# Mutating a helical minibinder against bacterial dihydrofolate reductase

This site on bacterial dihydrofolate reductase posed a problem of mixed chemistry. Arginine and lysine side chains lay beside hydrophobic leucines and isoleucines, while loops offered backbone groups for hydrogen bonding. A binder had to cover the nonpolar surface without leaving charged or polar groups buried and unpaired.

Target sequence: MRLSIVVAASENNVIGSSGGIPWRLRDDQLFFKNLTLNHCILMGRKTHESIGRLLPGRTTIILSQREAYSVPGAHVAYDLNAAEEIALALGEEELFVVGGEGIYALALPHAQRLYLTRVHTHIEGDVSLPAPLNLAEANFRCLKSEPHEKDERNEYAYTFETWERHQKD

Starting 73-residue minibinder: MESVEDLIEEIVMYFAMNGQPAQEAYNLMEKIAASGQEEILRRIDDMLYSGKIPPEEAEEILKRIVREIEEQQ

Predicted complex (target, then binder):
Amino acid sequence: MRLSIVVAASENNVIGSSGGIPWRLRDDQLFFKNLTLNHCILMGRKTHESIGRLLPGRTTIILSQREAYSVPGAHVAYDLNAAEEIALALGEEELFVVGGEGIYALALPHAQRLYLTRVHTHIEGDVSLPAPLNLAEANFRCLKSEPHEKDERNEYAYTFETWERHQKD
Amino acid sequence: MESVEDLIEEIVMYFAMNGQPAQEAYNLMEKIAASGQEEILRRIDDMLYSGKIPPEEAEEILKRIVREIEEQQ
Repeated sequence: MRLSIVVAASENNVIGSSGGIPWRLRDDQLFFKNLTLNHCILMGRKTHESIGRLLPGRTTIILSQREAYSVPGAHVAYDLNAAEEIALALGEEELFVVGGEGIYALALPHAQRLYLTRVHTHIEGDVSLPAPLNLAEANFRCLKSEPHEKDERNEYAYTFETWERHQKD
Repeated sequence: MESVEDLIEEIVMYFAMNGQPAQEAYNLMEKIAASGQEEILRRIDDMLYSGKIPPEEAEEILKRIVREIEEQQ
């Protein structure tokens, strides 16, 4: 089973702010939906509570160490290993980590693939990807890079990047 | 053409990304869809992602539309 991260980040690795996400990117939302449909998704409790509903067509696993925490229709896992075991038992081939900041930090050392939407702007924000985010130094190889221009529904130019962890020989 | 479920997800994710709980908006949008008025959801999606309205204004529009639907029932 592959553990994959899905995230959008600015040139300075900001993924959010206390006021929310600092950009409007409709095609990134479509990319996220199309990528994760029919898969298990892993998120933190705060991320689930922000969305307020289970996303249709996905199997949601929520990472929480809070005792007696439950969400009807979702799985709750105490840690990353338990989340992976749940996904495996369901026959999952690719488990998508979808946030937030703390969950990305837990998953990044173990992730085989990173679906990174690079937002081509510098943004002031207080939620960032784990440092250091030098994917080449972290043994990732870029498989795909698809640049897109800004338009009426996409506030900034962006690039869909697919990174894969290099296997040791 | 996007399905009604796709429009609802895009709007819900926009609310969540802006730090606004999306549960009430989701419930309102399901009522609008059940009434057959999904074109309203396409217009709201367009206005949100083009930056013409913020999520709280979109939610007030949704509330007014549902009230009108329920008063005509």

All structures and outcomes here were computed rather than measured, and real binding may differ. Each candidate was made from the best design so far, called the reference, and compared with it.

## 1. Y49L

Y49L was predicted to render the binder less potent at binding the target. Tyr49, on binder helix 3, had rested against target Leu25, Arg26, Gln29 and Arg153 and made a backbone hydrogen bond to target Arg24. The leucine candidate could not be placed reliably, perhaps because a branched side chain was a poor substitute for a flat ring among arginines.

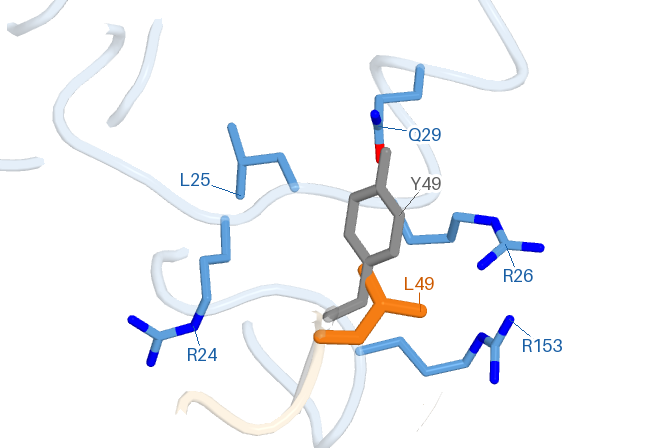
Y49L beside target Arg24, Leu25, Arg26, Gln29 and Arg153, with the old side chain gray, the new one orange and target residues blue. In every panel, a dashed line is a polar contact in that particular model; the text counts only contacts that most of the models share.

## 2. E2D and E9Y

With E2D and E9Y, the binder was expected to bind far less tightly. Glu2, in the binder's opening loop, had formed a salt bridge with target Arg26. Glu9, on helix 1, had paired with target Arg58 and leaned on target Lys33. Shortening one acid and removing the other probably weakened this charge pairing, but the new geometry was uncertain and neither mutation was tested alone.

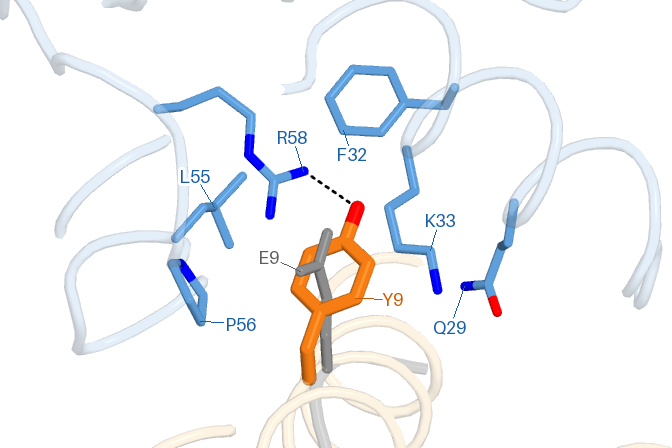
E9Y with nearby target residues, including Lys33, Leu55 and Arg58.

## 3. A22M

Next to the reference, the A22M candidate bound the target worse in the prediction. Ala22, on binder helix 2, had only grazed target Ser50 and Ile51. No dependable arrangement emerged for methionine, which may have been too long for that space.

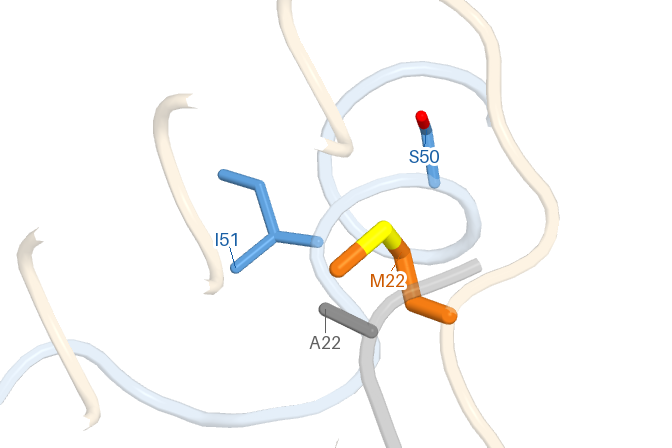
A22M beside target Ser50 and Ile51.

## 4. L7V and A16E

Together, L7V and A16E lowered the binder's predicted potency. On binder helix 1, Leu7 had brushed target Arg26, while Ala16 had sat against target Ile51 with a backbone hydrogen bond to target Ser50. A larger, charged side chain beside isoleucine was a plausible liability, although the complex was poorly defined and the valine could also have contributed.

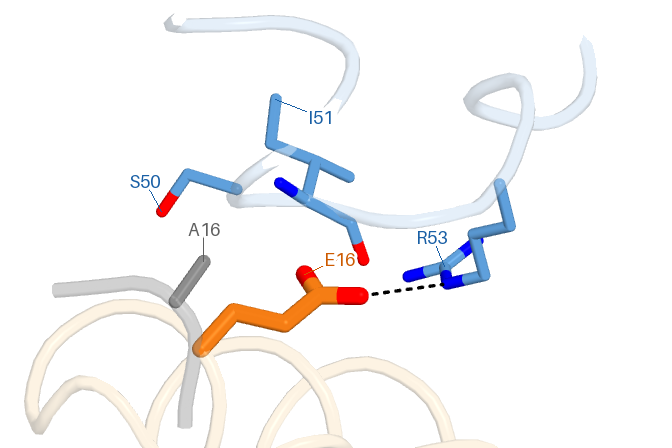
A16E beside target Ser50, Ile51 and Arg53.

## 5. D46E

With D46E, the binder was expected to bind less tightly. Asp46, on binder helix 3, had formed a salt bridge with target Arg153. Glutamate kept the charge but left the binding position in doubt, suggesting that side-chain length mattered too. The starting design remained the reference.

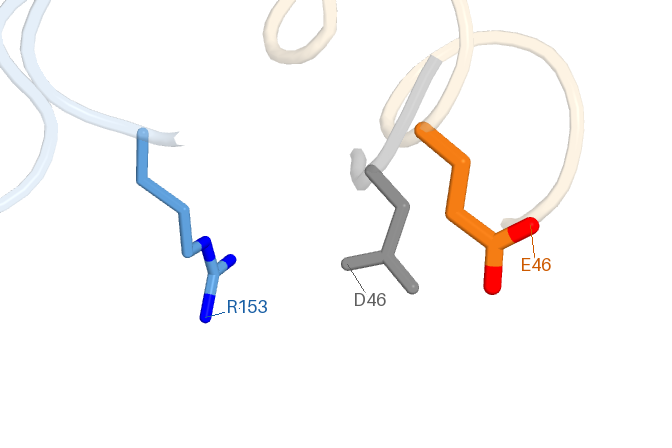
D46E beside target Arg153.

## 6. N18H

Compared with the reference, the N18H candidate was predicted to bind better. Asn18, at the end of binder helix 1, had lightly touched target Gly19 and Gly20. Histidine's contacts were also light, but spanned target Gly20, Ile21, Trp23 and Arg24. Its ring, able to donate and accept hydrogen bonds, may have fitted this loop more closely. N18H was carried forward.

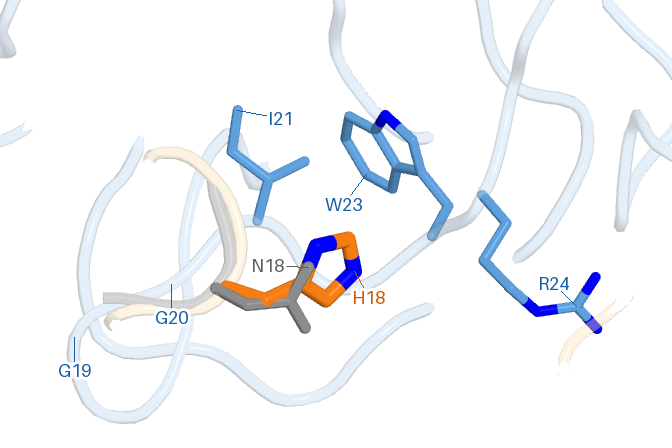
N18H beside target Gly19, Gly20, Ile21, Trp23 and Arg24.

## 7. Y49D

Y49D rendered the binder far less potent in the prediction. It removed the binder ring that had lain against target Leu25, Arg26, Gln29 and Arg153, and no trustworthy complex resulted. Although an acid might seem suited to nearby arginines, this position apparently needed a broad packing surface that aspartate could not supply.

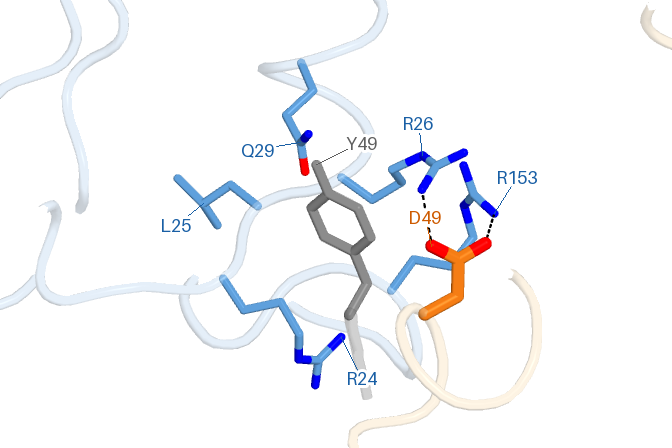
Y49D beside target Arg24, Leu25, Arg26, Gln29 and Arg153.

## 8. Y26S and Y49M

With Y26S and Y49M, the binder was expected to bind less tightly. On binder helix 2, Ser26 retained tyrosine's hydrogen bond to target Arg53 but lost its packing there. Binder Met49 kept the backbone bond to target Arg24 and packing against Arg26 and Arg153, but gave up target Leu25 and Gln29.

Elsewhere, binder Glu10 traded packing against target Gln29 for a backbone hydrogen bond, and binder Gln23 met target Gly52. Binder Asp45 lost its packing against target Arg26, and binder Ser50 its backbone bond to target Arg24. This candidate alone could not separate the two mutations.

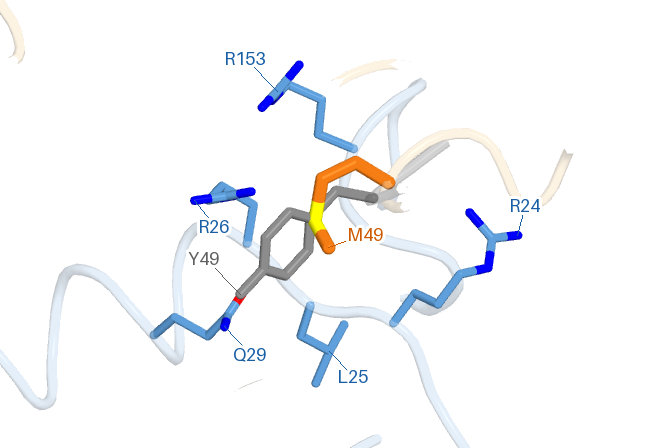
Y49M beside target Arg24, Leu25, Arg26, Gln29 and Arg153.

## 9. Y49I

Next to the reference, the Y49I candidate showed worse computed binding. Binder Ile49 kept the backbone bond to target Arg24 and lay against target Arg24, Arg26 and Arg153, but no longer against Leu25 or Gln29. Binder Glu10 gained contacts with target Gln29 and Leu30, while binder Glu9 and Asp45 lost packing against target Leu55 and Arg26, respectively. Hydrophobicity alone seemed unable to replace the aromatic ring.

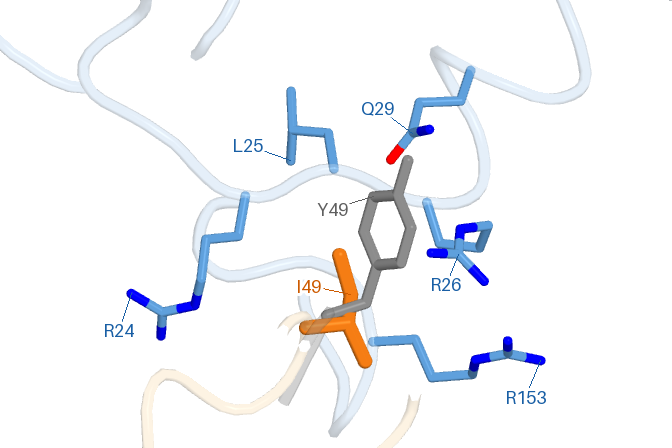
Y49I beside target Arg24, Leu25, Arg26, Gln29 and Arg153.

## 10. L48M

L48M was predicted to make the binder less potent. At this position on binder helix 3, leucine and methionine both merely skimmed target Arg24, so the contacts did not explain the decline.

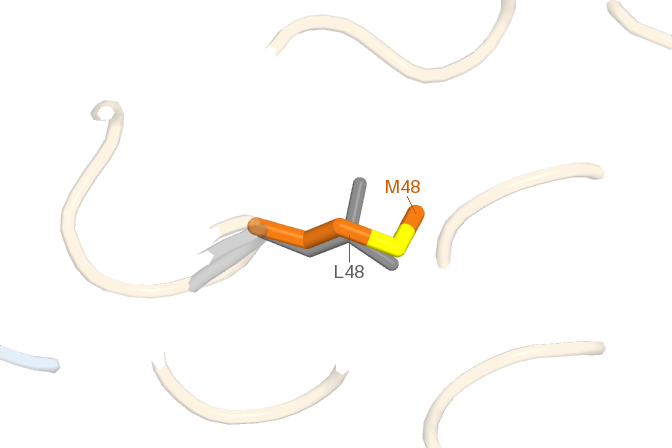
L48M, with no target residue close enough to be drawn.

## 11. Y26S

With Y26S alone, the binder was expected to bind more tightly. Binder Tyr26 had packed against and hydrogen-bonded to target Arg53, whereas serine scarcely reached it. Binder Glu5 gained a salt bridge with that arginine, and binder Gln23 settled against target Gly52. Removing the ring may have freed the arginine to find an acidic partner.

The result also pointed to Y49M as the liability in candidate 8. Y26S joined N18H in the reference.

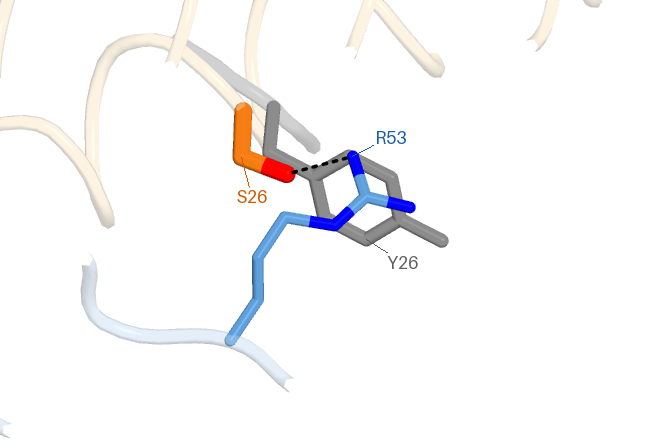
Y26S beside target Arg53.

## 12. D6N

Against the new reference, the D6N candidate was predicted to bind worse. Asp6, on binder helix 1, had packed against target Lys33 and formed a salt bridge with it. Asparagine made only glancing contact, and the bridge between binder Glu5 and target Arg53 also disappeared. Because the side chains were similar in size, the lost charge was the likely cause.

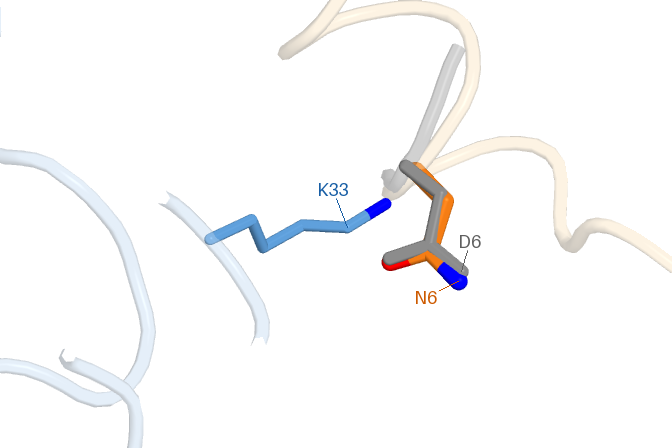
D6N beside target Lys33.

## 13. E60D

E60D left the binder neither more nor less potent in the prediction. At this position on binder helix 4, neither acid made lasting contact with the target, consistent with the neutral outcome. The reference kept Glu60.

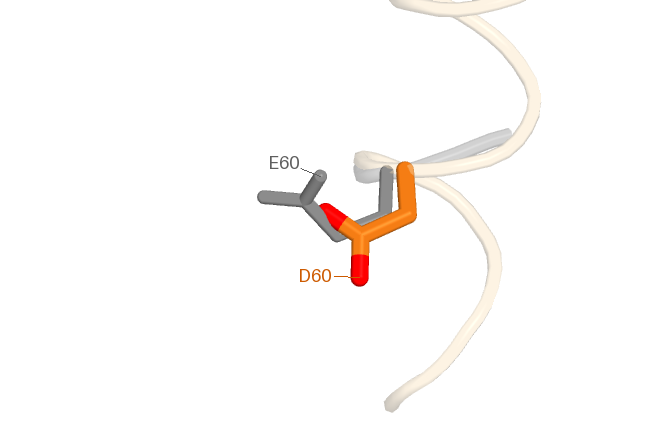
E60D, with no target residue close enough to be drawn.

## 14. A22G and Y49F

With A22G and Y49F, the binder was expected to bind more tightly. Binder Ala22 had rested on target Ile51 in the reference. Glycine instead formed a backbone-to-backbone hydrogen bond with target Ser50, perhaps because losing the methyl group allowed a closer approach. Binder Phe49 kept the backbone bond to target Arg24 and packing against target Arg26 and Gln29, though not Leu25 or Arg153.

Binder Glu10 gained hydrogen bonding to target Gln29, while binder Ser50 lost its backbone bond to target Arg24. Neither mutation could be credited separately, and both were carried forward.

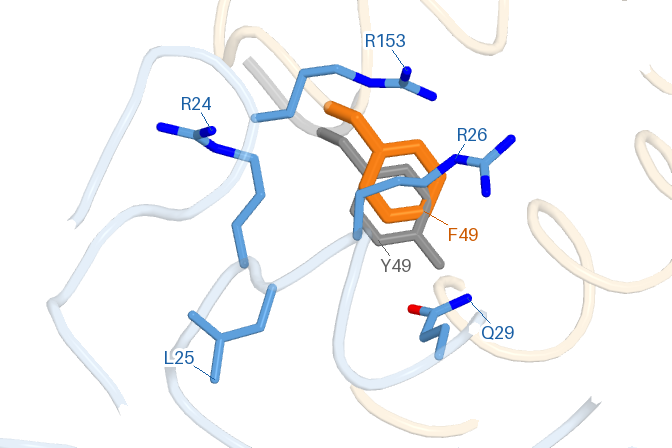
Y49F beside target Arg24, Leu25, Arg26, Gln29 and Arg153.

## 15. M13L

Next to the reference, the M13L candidate was predicted to bind worse. Met13, on binder helix 1, had nestled against target Ile51 and Leu55. Leucine kept both and added target Phe32, while binder Ile8 gained packing against target Arg53 and binder Asp46 a salt bridge with target Arg153. These gains did not account for the outcome, although flexible methionine may have fitted the patch with less strain. Met13 was retained.

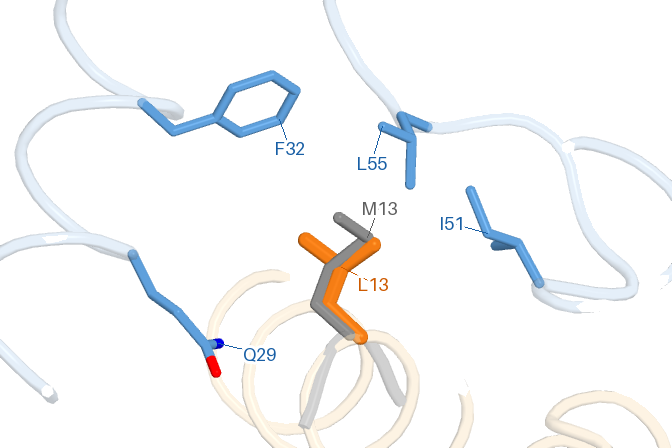
M13L beside target Gln29, Phe32, Ile51 and Leu55.

## What the predictions favored

The best design was candidate 14, carrying N18H, A22G, Y26S and Y49F. Its predicted binding was far better than that of the starting design, and its interface was modelled with confidence.

Final sequence: MESVEDLIEEIVMYFAMHGQPGQEASNLMEKIAASGQEEILRRIDDMLFSGKIPPEEAEEILKRIVREIEEQQ

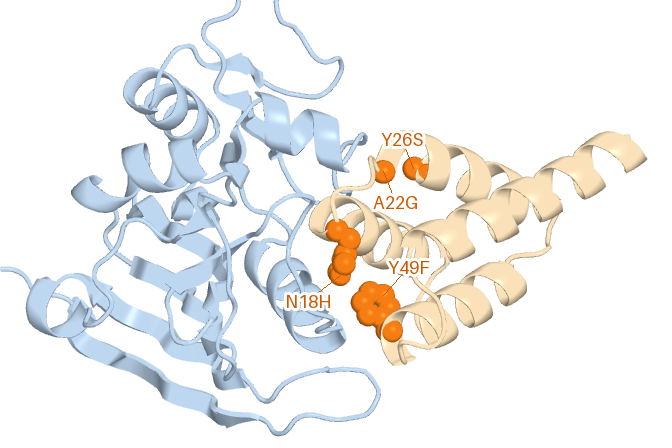
The final complex, with the target pale blue, the binder pale orange and side chains that differ from the start as orange spheres.

The predictions favored acids facing the target's basic residues. In the final complex, binder Glu2, Glu10 and Asp45 paired with target Arg26, and Asp45 also with target Arg153. Binder Asp6, Glu9 and Glu30 paired with target Lys33, Arg58 and Arg53, respectively. Nonpolar binder residues covered the hydrophobic surface, with Val12, Met13 and Ala16 against target Ile51 and Met17 against target Ile21.

They also favored an aromatic ring at binder position 49 and histidine at 18, which in the final complex hydrogen-bonded to the backbone of target Ile21 and Trp23. Small residues suited binder helix 2, with serine at 26 and glycine at 22, the latter tested only alongside Y49F.

The binder changes that the predictions argued against were aliphatic or acidic residues at 49, methionine at 22 and loss of charge at 6, along with the pairs E2D with E9Y and L7V with A16E. Even the conservative M13L, D46E and L48M lowered predicted binding, suggesting that side-chain shape had to be matched as well as charge and hydrophobicity.